# Changing a nanobody against a bacterial cytoskeletal protein

The target is a polymer-forming cytoskeletal protein from bacteria.

Target sequence: MRARRDRVQGTVFVRPGSALVASGVRVIGNVQAENAARVDVVEGSRVGGSIQVKQGGRARVTGSTVVGDIQYDANRQALRADRNQVGGSIRIVGNSGGVAVNGSRVDGNLQCKENAPGPTSGGNVVDGNKEDQCARL

Starting nanobody, numbered sequentially along the chain: QVQLQESGGGLVQAGGSLRLSCAASGNTSSIFFMGWYRQAPGKEREFVAGITRKGTAYADSVKGRFTISRDNAKNTVYLQMNSLKPEDTAVYYCAAMLDNSAPTYWGQGTQVTVSS

All structures and outcomes here are computed, with a predicted interface score standing in for experiment.

## CDR2 and CDR3

What happens with Ile51Gly, in the nanobody's CDR2? The change is predicted to be strongly deleterious, so the starting design stays the running best. Ile51 only grazes target Ile28, yet with glycine the nanobody cannot be placed with confidence. So light a contact hardly explains the loss; the side chain may instead support the loop's shape.

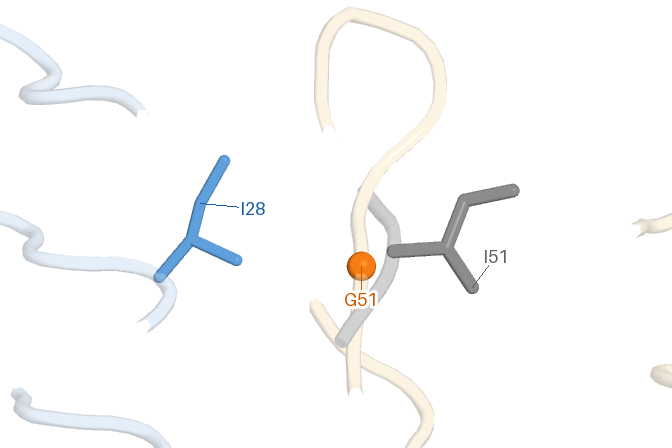
Ile51Gly near target Ile28, with the old side chain in gray, the new one in orange and target residues in blue. These views use one predicted model apiece and draw its polar contacts as dashes; the text follows the consensus of the predictions, so the two can differ.

How does Ser101Leu fare in CDR3? It is superior by the score and becomes the running best. The serine's backbone hydrogen bond to target Gln85 gives way to light contacts with target Arg46, Thr65 and Gln85, while binder Met97 now rests against Arg46. The larger, nonpolar side chain may help CDR3 fit this surface.

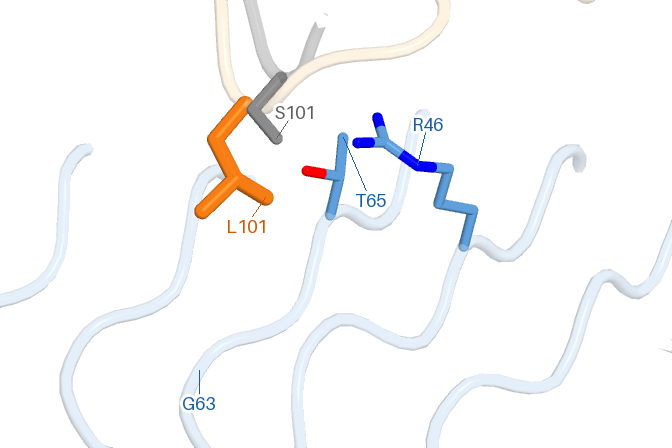
Ser101Leu with target Arg46, Gly63 and Thr65.

What does Thr52Ile do in CDR2? This step is inferior by the score and is dropped. Isoleucine keeps the threonine's contact with target Ile28 and reaches target Val8, but binder Lys54 leaves Val8 and binder Met97 leaves target Arg46. The new contact seems to come at the expense of existing ones.

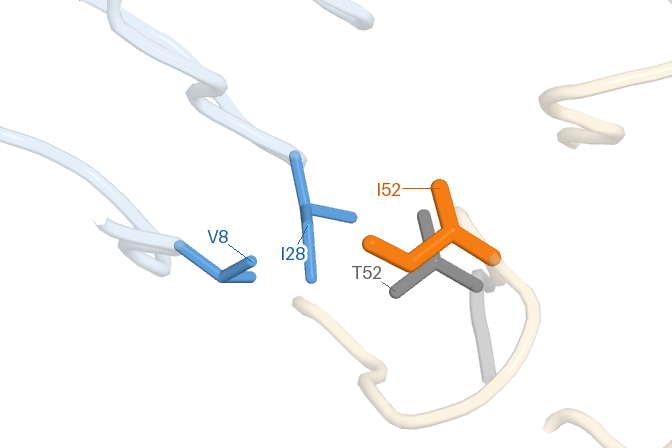
Thr52Ile with target Val8 and Ile28.

What if Leu101Tyr puts a ring in CDR3? The change is predicted to be beneficial and is carried forward. Where leucine only brushed the surface, tyrosine lies against target Gln85 and hydrogen-bonds to the backbone of target Arg83. Binder Arg45 also bonds to the backbone of target Gly87. Any of these could contribute.

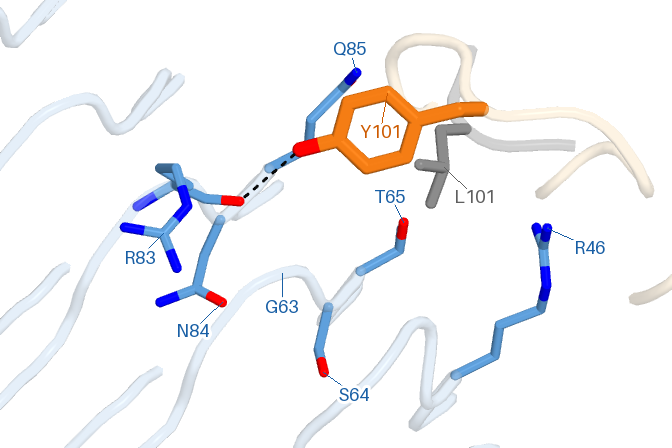
Leu101Tyr with target residues including Arg83, Asn84 and Gln85.

And Pro103Asp, farther along the same loop? By the score it is far inferior to the running best, so proline stays. Pro103 lightly touches target Gln85 and Arg105, whereas the aspartate variant yields no reliable binding arrangement. An acid near arginine might look attractive, but proline's restraint on the backbone may matter more.

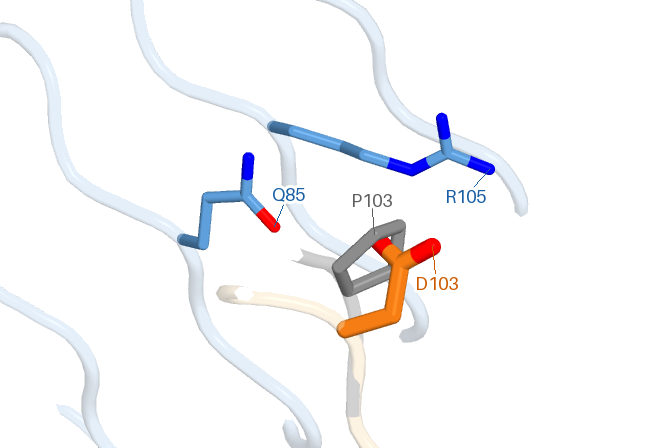
Pro103Asp with target Gln85 and Arg105.

## Around target Ile28 and Gln85

What comes of Phe33Ala in CDR1? It is predicted to be highly deleterious and is discarded. The phenyl ring covers target Ile28, Gly48 and Val67, and with alanine the modelled complex becomes uncertain. A methyl group presumably cannot span this nonpolar patch.

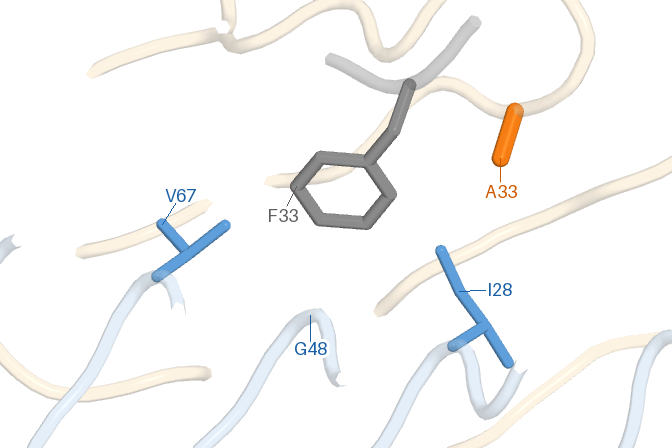
Phe33Ala with target Ile28, Gly48 and Val67.

How does CDR2 respond to Gly55Ala? The variant is far inferior by the score, and glycine remains. Gly55 skims target Ile28; alanine skims target Val8 as well, while binder Ala57 loses its contact with target Gly10. These small shifts do not account for so large a drop. The loop may need a backbone shape that glycine adopts most easily.

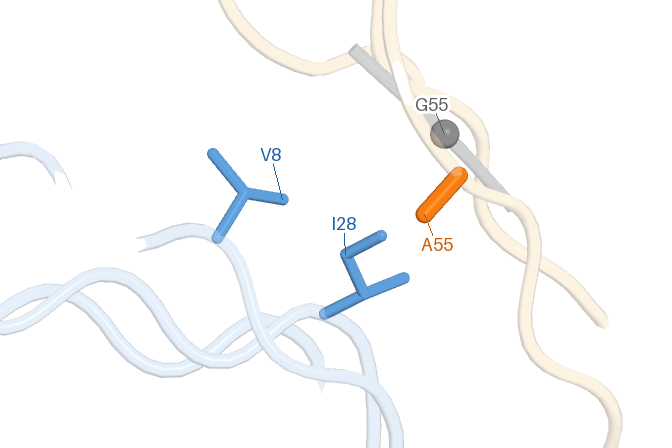
Gly55Ala with target Val8 and Ile28.

Back in CDR3, where does Tyr101Thr lead? This step is predicted to be strongly deleterious, so the running best keeps tyrosine. Threonine makes a backbone hydrogen bond to target Gln85, as serine did, but gives up the ring's packing there and the bond to target Arg83. Binder Met97 also parts from target Arg46. A small polar residue appears to leave this site underfilled.

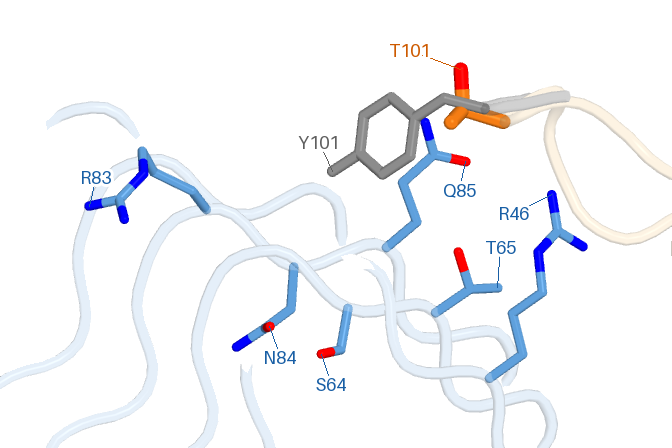
Tyr101Thr with target residues including Arg46, Arg83 and Gln85.

What about Phe33Ile in CDR1? It is inferior by the score and is not kept. Isoleucine only grazes target Val27, Ile28 and Gly48, and the ring's contact with target Val67 is gone. Being hydrophobic seems insufficient here without the reach and flat face of phenylalanine.

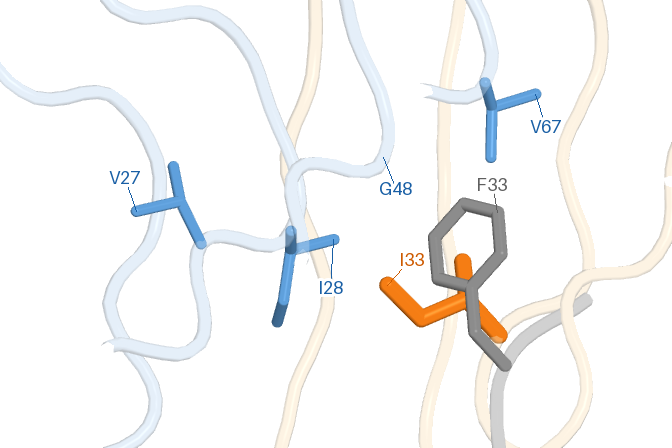
Phe33Ile with target Val27, Ile28, Gly48 and Val67.

## Around target Arg26 and Arg46

How does the neighboring CDR1 change Phe32Ile turn out? It is predicted to be deleterious, leaving the running best in place. Phe32 lies against target Arg26, while isoleucine contacts target Arg46 instead. Binder Asn100 loses its backbone hydrogen bond to Arg46, and binder Tyr101 trades its bond to target Arg83 and its packing against target Gln85 for a backbone bond to Gln85. A change in CDR1 thus seems able to unsettle CDR3.

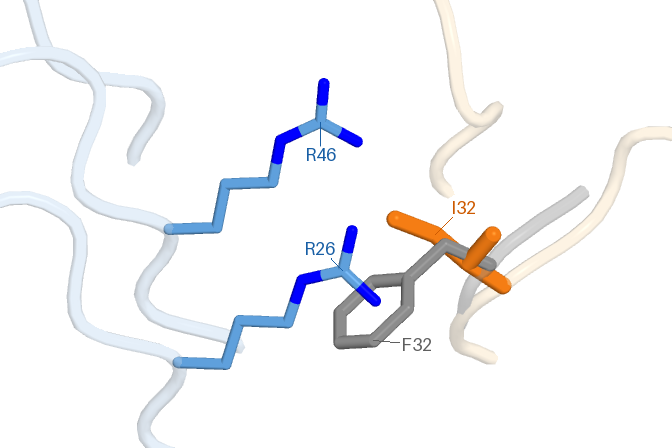
Phe32Ile with target Arg26 and Arg46.

What follows from Asn100Trp in CDR3? The result is far inferior by the score and is set aside. Asn100 bonds through its backbone to target Arg46, but no dependable placement emerges with tryptophan. The bulky indole may crowd the interface or distort the loop.

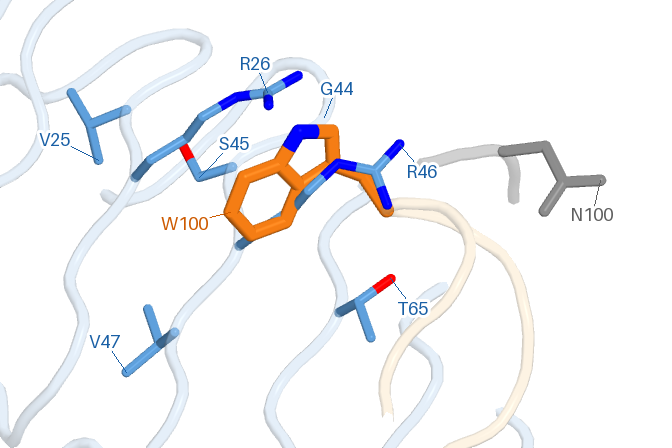
Asn100Trp, laid onto the earlier design's pose, with target residues including Arg26, Ser45 and Arg46.

What happens when Tyr101Phe removes the hydroxyl next door? The change is predicted to be beneficial and gives a new running best. The hydrogen bond to target Arg83 disappears, and the ring settles against target Ser64, Asn84 and Gln85. Binder Trp106 gains a hydrogen bond to target Asp107, while binder Leu98 loses its backbone bond to target Arg46. This suggests that tyrosine's advantage came from its ring more than its hydroxyl.

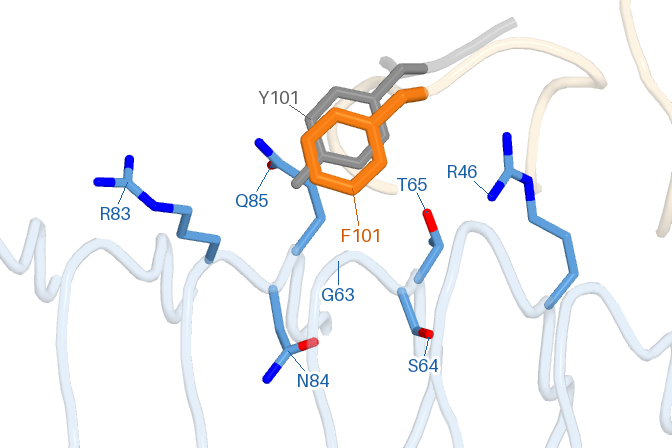
Tyr101Phe with target residues including Ser64, Asn84 and Gln85.

How does Phe32Asn play out in CDR1? It is predicted to be severely deleterious and is dropped. Without the ring that met target Arg26, the nanobody's position is no longer confidently modelled. An aromatic face can lie along arginine's flat guanidinium group, and a small amide is probably a poor substitute.

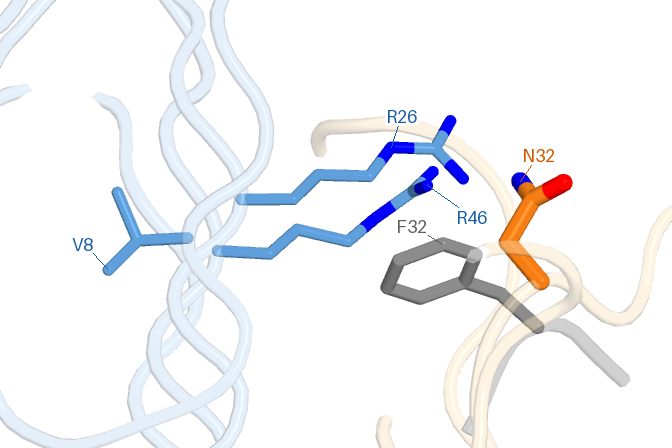
Phe32Asn with target Val8, Arg26 and Arg46.

And a larger ring, with Phe32Trp? By the score it is inferior, so phenylalanine stays. Tryptophan keeps the contact with target Arg26 and adds target Arg46, but binder Trp106 loses its bond to target Asp107. The extra bulk may shift how the nanobody sits.

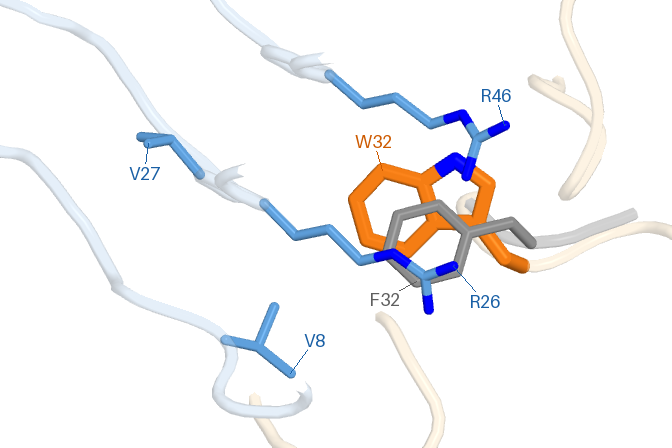
Phe32Trp with target Val8, Arg26, Val27 and Arg46.

## CDR2 beside target Val8

What does a charge do in CDR2, through Gly55Asp? This step is far inferior by the score and is not carried forward. Glycine's light touch on target Ile28 becomes aspartate packing against target Val8. Binder Tyr37, Phe47 and Phe101 gain contacts with target Gly48, Ile28 and Gly63, respectively, but binder Phe33, Lys54 and Trp106 lose theirs with target Val67, Val8 and Asp107. Since alanine also fares badly, the trouble may lie in having a side chain here at all.

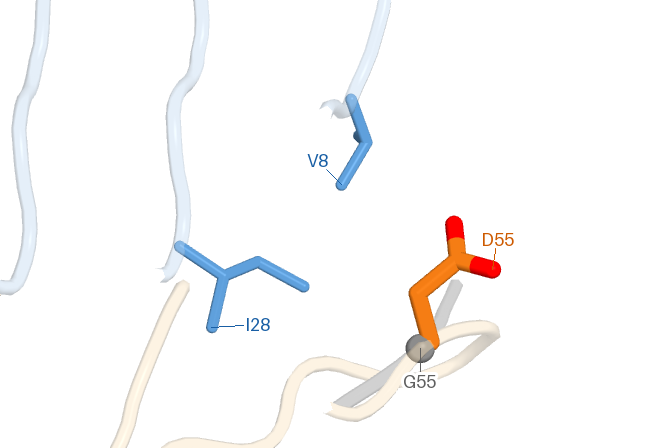
Gly55Asp with target Val8 and Ile28.

## The whole interface

The best design overall differs from the start only by Ser101Phe, reached through leucine and tyrosine, and is far superior to it by the score.

Its sequence: QVQLQESGGGLVQAGGSLRLSCAASGNTSSIFFMGWYRQAPGKEREFVAGITRKGTAYADSVKGRFTISRDNAKNTVYLQMNSLKPEDTAVYYCAAMLDNFAPTYWGQGTQVTVSS

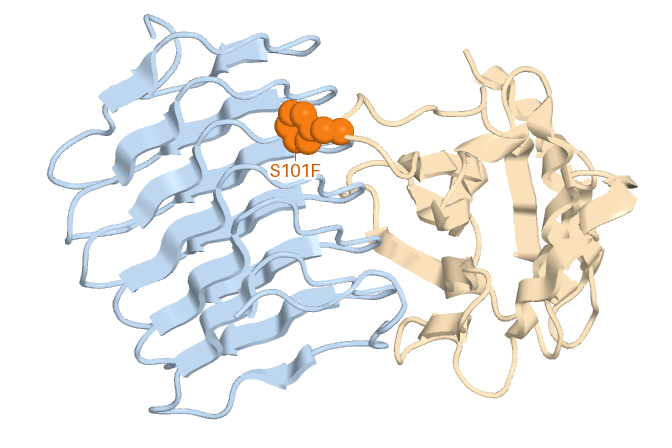
The final complex, with the target in pale blue, the binder in pale orange and the Ser101Phe side chain as orange spheres.

The predictions favor a binder that lays aromatic side chains across this target. Phenylalanine is the best residue tried at binder position 101, against target Ser64, Asn84 and Gln85; at 33, over target Ile28, Gly48 and Val67; and at 32, beside target Arg26. The binder's framework also takes part, though no step tests it: Tyr37 and Phe47 meet the target around Gly48, Trp106 covers target Val67 and Gly87, and Glu44 forms a salt bridge with target Arg91.

The predictions also favor keeping binder Ile51, Gly55 and Pro103, which make modest contact but may shape the loops, along with Thr52 and Asn100. They argue against small or aliphatic replacements for the three phenylalanines, tryptophan at 32 or 100, isoleucine at 52, and even a small side chain at 55.